Researcher: What surface does this minibinder cover on its target, a DUF6883 domain-containing protein from Betaproteobacteria?

Target sequence: MLLPNIERASIDVTKLTGYVLNSTHPEGRHKARVFLSALGVTAADGEWLANTILSSLWKSDALLQNDTNWGAIYRVDMEVVRGHRCAKVRTGWLCTDEMAKLVTCFVIGECNETT

Starting binder: MSEMLKYFLKKLPEVFPDQAEEIKKRAIKAYENQSKKEMAQIIKLLIGRSEELKNVAYDIMFELN

Structure prediction before any mutation:
């Protein structure tokens, strides 16, 4: 199934550039290092990554993780390609009646074998 | 213990000076039990209190099975 409210899905790019892709953030740097080594993606690529994730939602299954009284938390795993590199990216979403908002993303592994 | 959990526990007293020890115990148990549900309840406590710790708590939750 697709992410609930997928047409209204949004990503705060400053969460990407300031945390997930921020190589100097106390905790985000660990994610940033893997995005760099797996995809060559840096904080300068925050808008590209956001747009790529939003596009990929339409091709990816959403799995309910938790249903809470402030929203439903979904996981969407997707393949992200940049140049000759490909990685599996896990994305987390908070979905309410009115919106779907990215709450995290990180690399979980490599895509298919190159052969 | 994961580095993300260590960081989270270290910063909790800055957000919850009176309740930090109780919330730390809950977070440690949630991690040990691999409980997304318990981690989500901790995330609820952070809504409106600390965006930074909320981000870290979501990351911890999505690391769990």
């Amino acid at each position: 199934m697709l992410l609930p409210n997928i047409e209204r899905a949004s990503i705060d790019v400053t969460k990407l550039t300031g945390y997930v892709l921020n190589s100097t953030h106390p905790e985000g740097r660990h994610k940033a290092r893997v995005f760099l080594s797996a995809l060559g993606v840096t904080a300068a690529d925050g808008e590209w990554l956001a747009n790529t994730i939003l596009s990929s939602l339409w091709k990816s299954d959403a799995l309910l993780q938790n249903d809470t009284n402030w929203g439903a938390i979904y996981r969407v795993d997707m393949e992200v390609v940049r140049g000759h590199r490909c990685a599996k990216v896990r994305t987390g979403w908070l979905c309410t009646d009115e919106m779907a908002k990215l709450v995290t993303c990180f690399v979980i592994g490599e895509c298919n074998e190159t052969t | 213990m994961s580095e993300m959990l260590k960081y989270f526990l270290k910063k909790l007293p800055e957000v919850f000076p009176d309740q930090a020890e109780e919330i730390k115990k809950r977070a440690i148990k949630a991690y040990e039990n691999q409980s997304k549900k318990e981690m989500a309840q901790i995330i609820k406590l952070l809504i409106g209190r600390s965006e930074e710790l909320k981000n870290v708590a979501y990351d911890i939750m999505f690391e769990l099975n």

Modeller: It covers a partly hydrophobic sheet, neighbouring loops and helices bearing charged side chains. All structures and outcomes here come from computation, not measurement.

From binder helix 4, Tyr58, Met61 and Phe62 lie on the sheet, while Asp59 reaches target Tyr19, Lys31 and Thr104. Helix 3 meets target Trp70, and helix 1 meets target Pro26 and Glu27.

Researcher: What comes of changing binder phenylalanine 62 to asparagine?

Modeller: It underperforms the start in silico. The ring lies against target Ile73, Tyr74, Arg75, Phe106 and their neighbours. With asparagine the binder sits differently, and this position meets target Tyr19 and hydrogen-bonds to His25, suggesting that the ring helps set the pose.

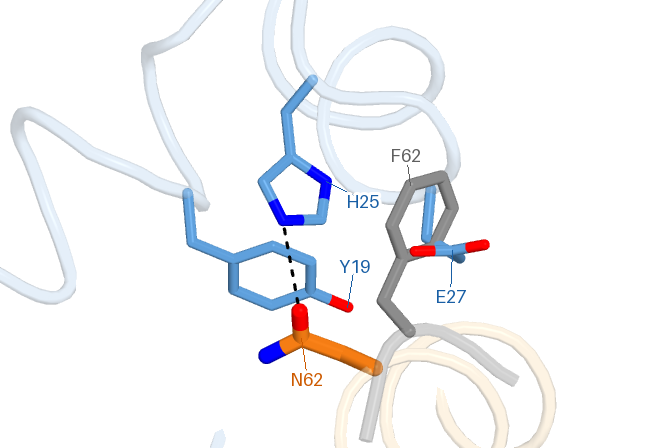
Phenylalanine 62 (gray) to asparagine (orange), with target Tyr19, His25 and Glu27 (blue) and the old binder laid onto the new pose. Here and below, any dashes link polar atoms that lie close in one sampled model; the text goes by what most predictions agree on, which may be fewer bonds.

Researcher: And methionine 61 to phenylalanine?

Modeller: That is far superior by the score and becomes the running best. The ring keeps methionine's contacts with target Asn66 and Ile73 and takes over Gln65 from binder Phe62. Binder Glu51 also gains a salt bridge to target Lys15. A broad, rigid side chain probably covers this patch better.

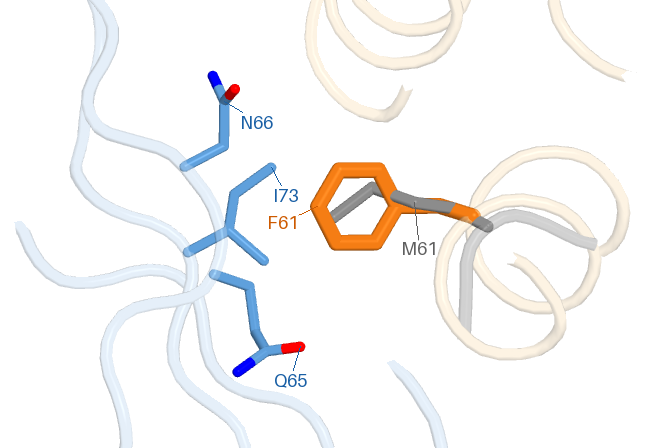
Methionine 61 to phenylalanine, beside target Gln65, Asn66 and Ile73.

Researcher: Keeping Phe61, what about glutamate 3 to serine in helix 1?

Modeller: It ties with the running best and is not kept. Either side chain only grazes target Glu27, so little seems to be at stake.

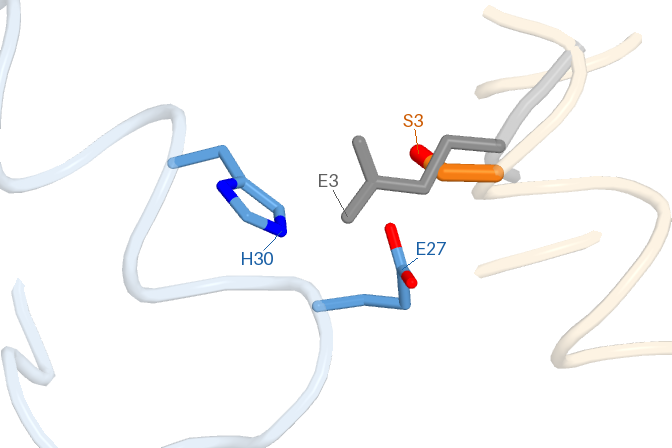
Glutamate 3 to serine, with target Glu27 and His30.

Researcher: Suppose helix 4 takes glutamate 52 to leucine, phenylalanine 61 to valine and phenylalanine 62 to proline.

Modeller: The variant is far inferior by the score, and cannot be placed reliably. It removes both rings from the sheet and the glutamate resting on target His25, and proline may distort the helix. Their shares of the loss cannot be separated.

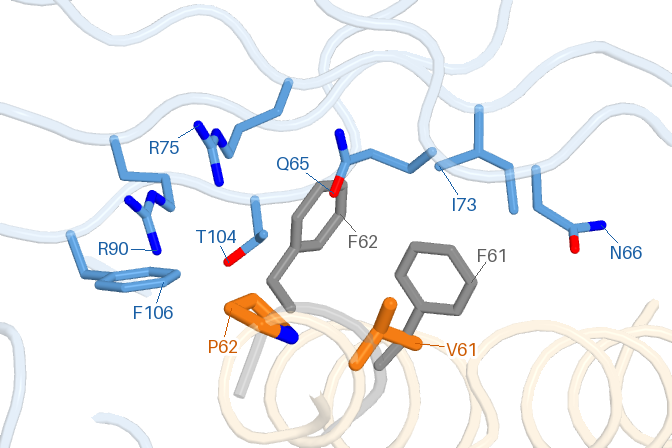
Phenylalanine 61 to valine and phenylalanine 62 to proline, laid onto the earlier pose near target Asn66, Ile73 and Phe106.

Researcher: How does tyrosine 58 to glutamate fare?

Modeller: It is predicted to bind more weakly. Glutamate still touches target Val103 and forms a salt bridge with Lys15, but binder Glu51 loses its own bridge to that lysine. The ring is apparently given up merely to move a charge pair.

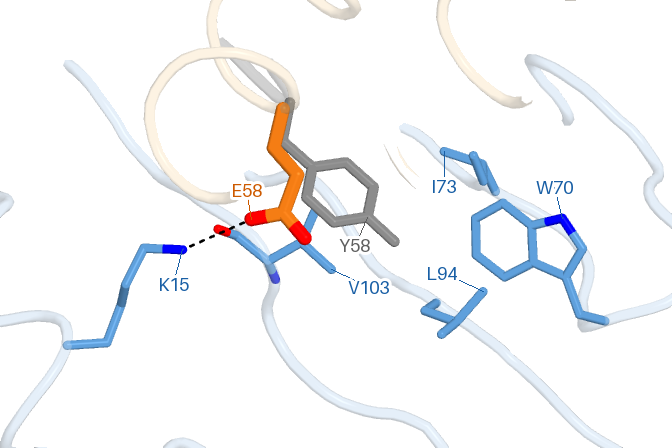
Tyrosine 58 to glutamate, with target Lys15, Ile73 and Val103.

Researcher: What about methionine 4 to leucine, lysine 44 to glutamine and glutamate 52 to aspartate?

Modeller: This step comes out level in silico, so none is kept. Leu4 rests on target Glu27, which methionine only brushed. Gln44, in helix 3, adds a hydrogen bond to its contact with target Trp70, and Asp52 trades packing for a hydrogen bond at target His25. Extra hydrogen bonds need not bring a net gain.

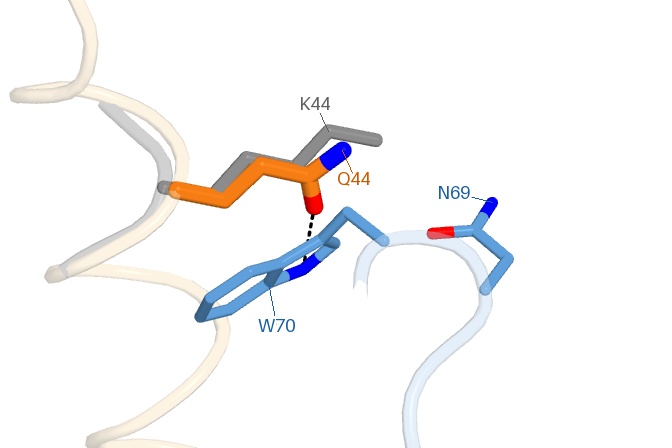
Lysine 44 to glutamine, beside target Asn69 and Trp70.

Researcher: And tyrosine 7 to phenylalanine, lysine 37 to arginine and tyrosine 58 to arginine?

Modeller: Together they underperform by a wide margin in silico. In helix 1, Phe7 keeps target Glu27 but loses Pro26; in helix 3, Arg37 loses a faint touch on target Asn66. Arg58 stays on target Val103 and hydrogen-bonds to its backbone. Despite other new hydrogen bonds, binder Lys44, Glu51 and Glu52 lose target Trp70, Lys15 and His25 respectively, which may explain the drop.

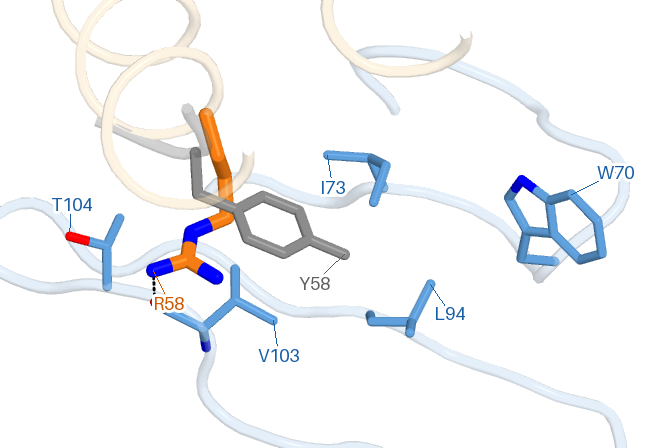
Tyrosine 58 to arginine, with target Trp70, Ile73 and Val103.

Researcher: What does phenylalanine 61 to histidine do?

Modeller: Predicted binding is weaker. Histidine keeps target Ile73 and hydrogen-bonds to Asn66, but no longer packs against Gln65 or Asn66. Coverage by the larger, nonpolar ring seems worth more than that bond.

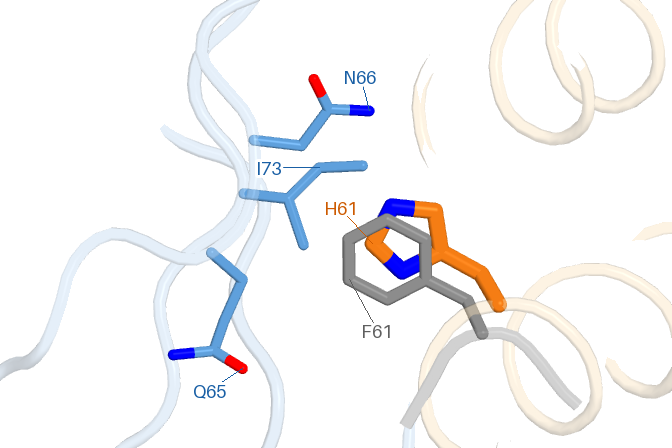
Phenylalanine 61 to histidine, beside target Gln65, Asn66 and Ile73.

Researcher: And aspartate 59 to tryptophan?

Modeller: By the score, it is far inferior. Aspartate hydrogen-bonds to target Tyr19 and Thr104 and forms a salt bridge with Lys31. Tryptophan lies against target Tyr19, Gly28, Lys31 and Phe106, but bulk apparently cannot replace those polar links.

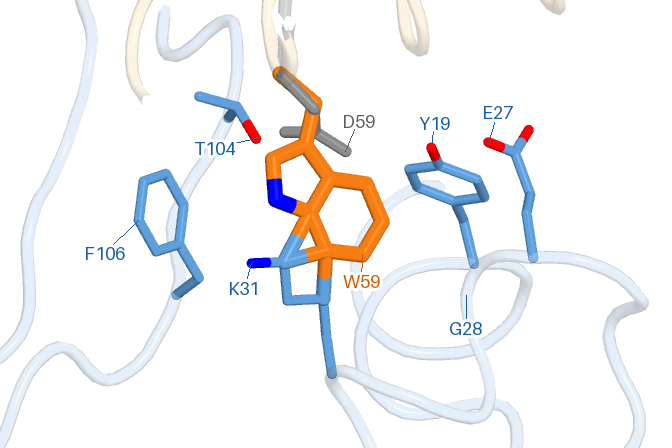
Aspartate 59 to tryptophan, among target Tyr19, Gly28, Lys31 and Phe106.

Researcher: What of lysine 36 to glutamine, lysine 44 to leucine and glutamate 52 to glutamine?

Modeller: The combination underperforms in silico. Gln36, in helix 3, and Gln52 replace packing with hydrogen bonds to target Gln65 and His25 respectively, while Leu44 stays on target Trp70. These contacts reveal no clear cause.

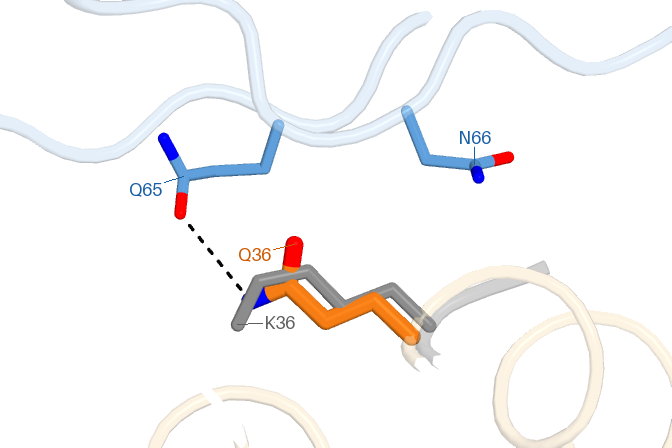
Lysine 36 to glutamine, with target Gln65 and Asn66.

Researcher: At the same positions, how about lysine 36 to arginine, lysine 44 to tyrosine and glutamate 52 to aspartate?

Modeller: Predicted binding is about unchanged, and the running best stands. Arg36 and Tyr44 preserve the lysines' contacts with target Gln65 and Trp70, and Asp52 again hydrogen-bonds to target His25.

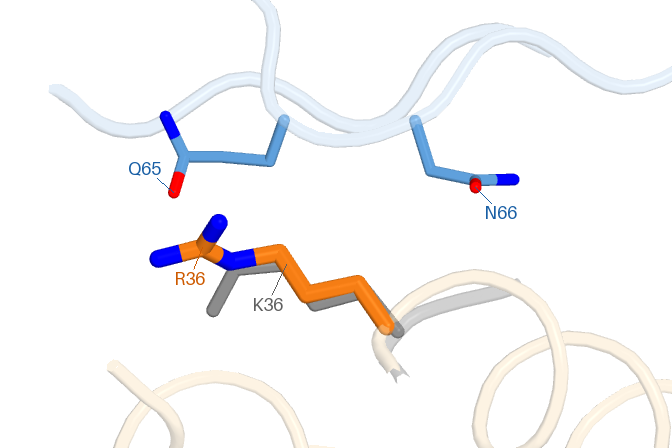
Lysine 36 to arginine, with target Gln65 and Asn66.

Researcher: What happens with alanine 40 to serine in helix 3?

Modeller: It outperforms the running best in silico and is carried forward. Alanine only skims target Asn66, Thr68, Trp70 and Ile73, whereas serine hydrogen-bonds to Asn66. Binder Lys36 also shifts from packing to hydrogen bonding with target Gln65. A small hydroxyl seems to suit this polar stretch of strand.

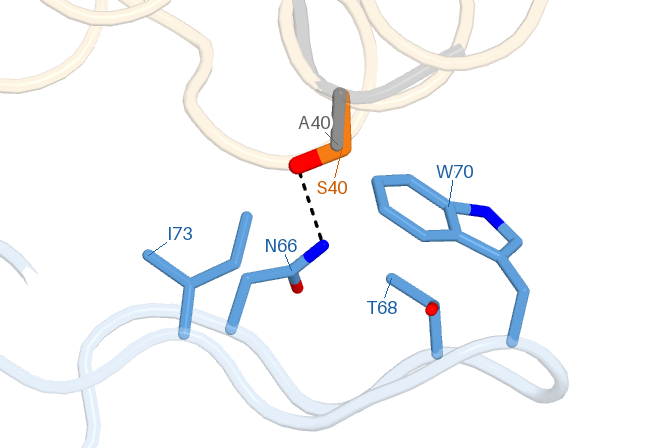
Alanine 40 to serine, among target Asn66, Thr68, Trp70 and Ile73.

Researcher: With Ser40 in place, what about lysine 44 to leucine alone?

Modeller: It is inferior by the score. Both residues rest on target Trp70, so the contacts leave this unexplained. Lysine's reach or positive charge may suit the indole ring better.

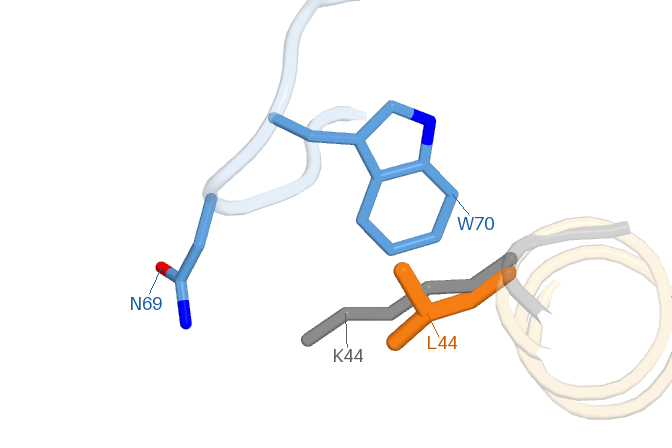
Lysine 44 to leucine, beside target Asn69 and Trp70.

Researcher: And aspartate 59 to alanine?

Modeller: It is predicted to bind far more weakly, and no dependable pose emerges. A methyl group cannot make aspartate's polar links to target Tyr19, Lys31 and Thr104, which probably anchor helix 4.

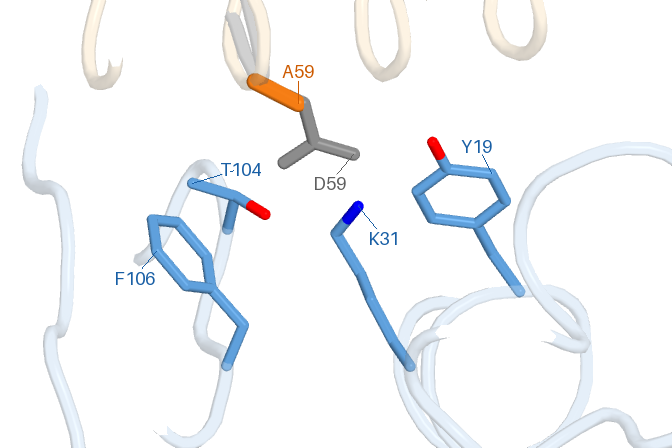
Aspartate 59 to alanine, laid onto the earlier pose near target Tyr19, Lys31 and Thr104.

Researcher: How does lysine 44 to valine compare?

Modeller: It underperforms heavily in silico. Valine still meets target Trp70, though binder Phe62 loses a contact with target Val103. Being short and beta-branched, valine may cover the indole poorly or unsettle helix 3.

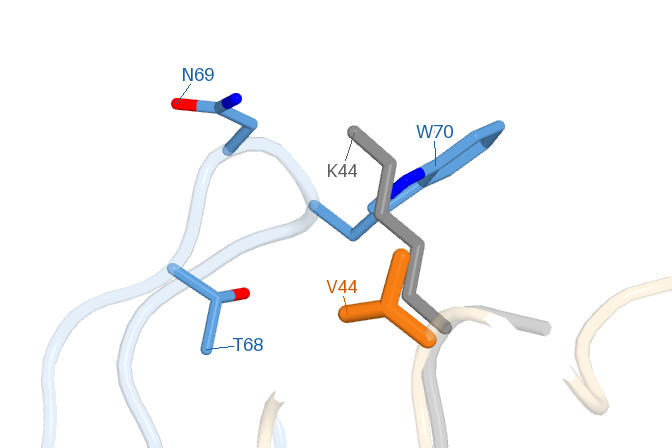
Lysine 44 to valine, with target Thr68, Asn69 and Trp70.

Researcher: What about aspartate 59 to glutamine?

Modeller: Modelled binding is much weaker. Glutamine hydrogen-bonds to target Lys31 and touches Phe106, but lacks the salt bridge and the bonds to Tyr19 and Thr104. Binder Asn55 also loses target Lys15 and Tyr19. The site appears to need a short, charged side chain, beyond mere polarity.

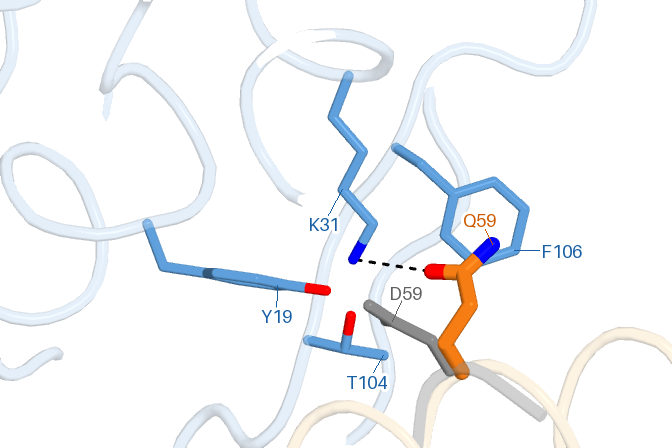
Aspartate 59 to glutamine, among target Tyr19, Lys31, Thr104 and Phe106.

Researcher: And a step with tyrosine 7 to arginine, lysine 37 to histidine and phenylalanine 62 to valine?

Modeller: That is far inferior by the score. Arg7 leaves target Pro26, meets His30 and forms a salt bridge with Glu27, while His37 hardly reaches target Asn66. Val62 retains only target Thr104 and Phe106 from the ring's broad footprint, a plausible cause that this step does not isolate.

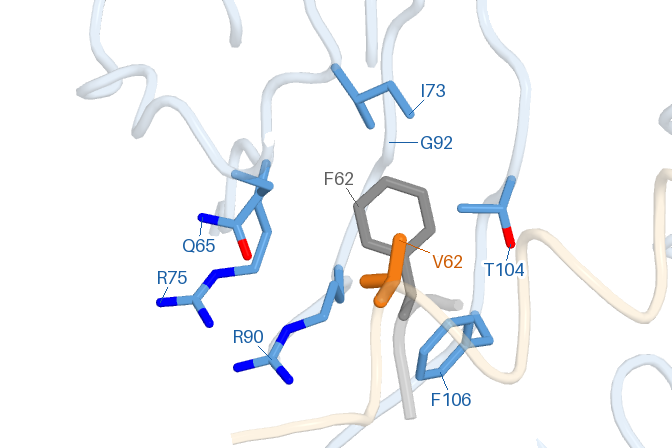
Phenylalanine 62 to valine, with target Ile73, Arg75, Thr104 and Phe106.

Researcher: What comes of glutamate 3 to serine, methionine 4 to alanine and glutamine 41 to glutamate?

Modeller: The variant is predicted to bind more tightly, and all three are kept. Target Glu27, only brushed by the old residues 3 and 4, now hydrogen-bonds to binder Ser3 and the Ala4 backbone, and binder Tyr7 gains target His25. Position 41, in helix 3, makes no lasting contact either way. Smaller side chains may let helix 1 settle closer, but Ser3 alone made no difference earlier, so the credit stays with the group.

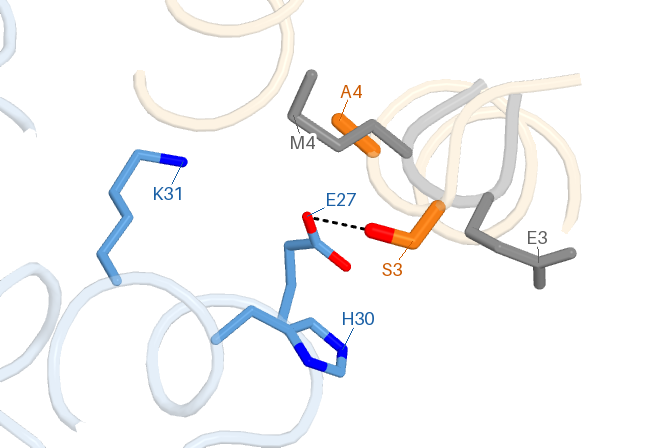
Glutamate 3 to serine and methionine 4 to alanine, near target Glu27, His30 and Lys31.

Researcher: And phenylalanine 62 to threonine on that design?

Modeller: It underperforms in silico. Threonine keeps target Phe106 but loses Ile73, Tyr74, Arg75, Gly92 and Thr104, presumably because it is too small to span the sheet.

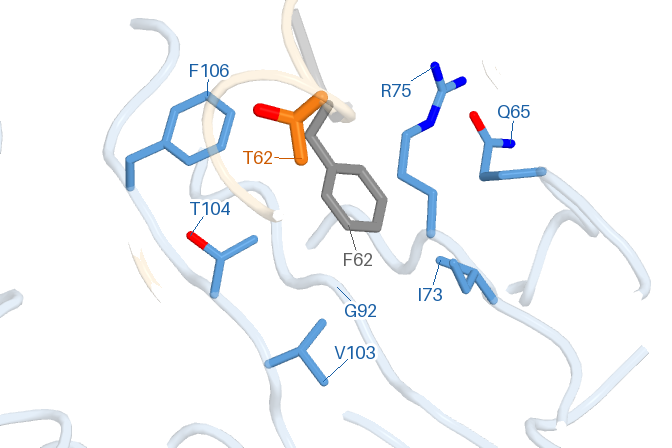
Phenylalanine 62 to threonine, with target Ile73, Arg75, Gly92 and Phe106.

Researcher: Which design is best overall?

Modeller: The one carrying Ser3, Ala4, Ser40, Glu41 and Phe61, which is far superior to the start by the score and has a confidently predicted interface.

Final binder: MSSALKYFLKKLPEVFPDQAEEIKKRAIKAYENQSKKEMSEIIKLLIGRSEELKNVAYDIFFELN

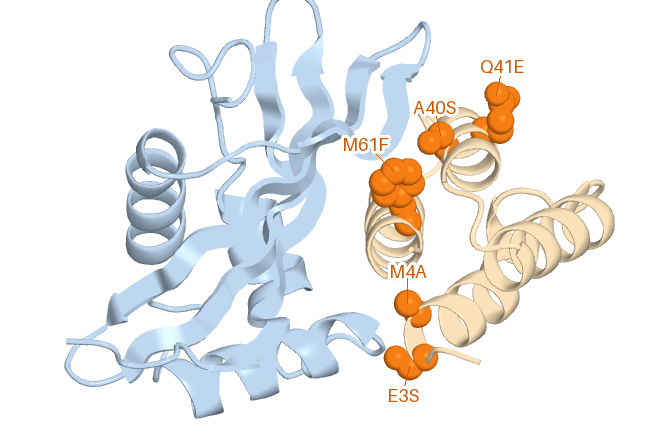
The final complex, with the target pale blue, the binder pale orange and side chains that differ from the start as orange spheres.

Researcher: So what does this target want from a binder?

Modeller: The predictions favor an interface built on binder helix 4. It needs a short carboxylate at 59 to link target Tyr19, Lys31 and Thr104, and aromatic rings at 58, 61 and 62 to cover the sheet. Around that core, they favor a small hydroxyl at binder position 40 for target Asn66 and, as part of a combination, small residues at 3 and 4 beside target Glu27. Lysine at binder position 44 suits target Trp70, with glutamine and tyrosine tolerated in combinations.

They disfavor replacing binder Asp59, putting leucine or valine at 44, and trading the rings of helix 4 for smaller or charged side chains, even when a new hydrogen bond or salt bridge appears.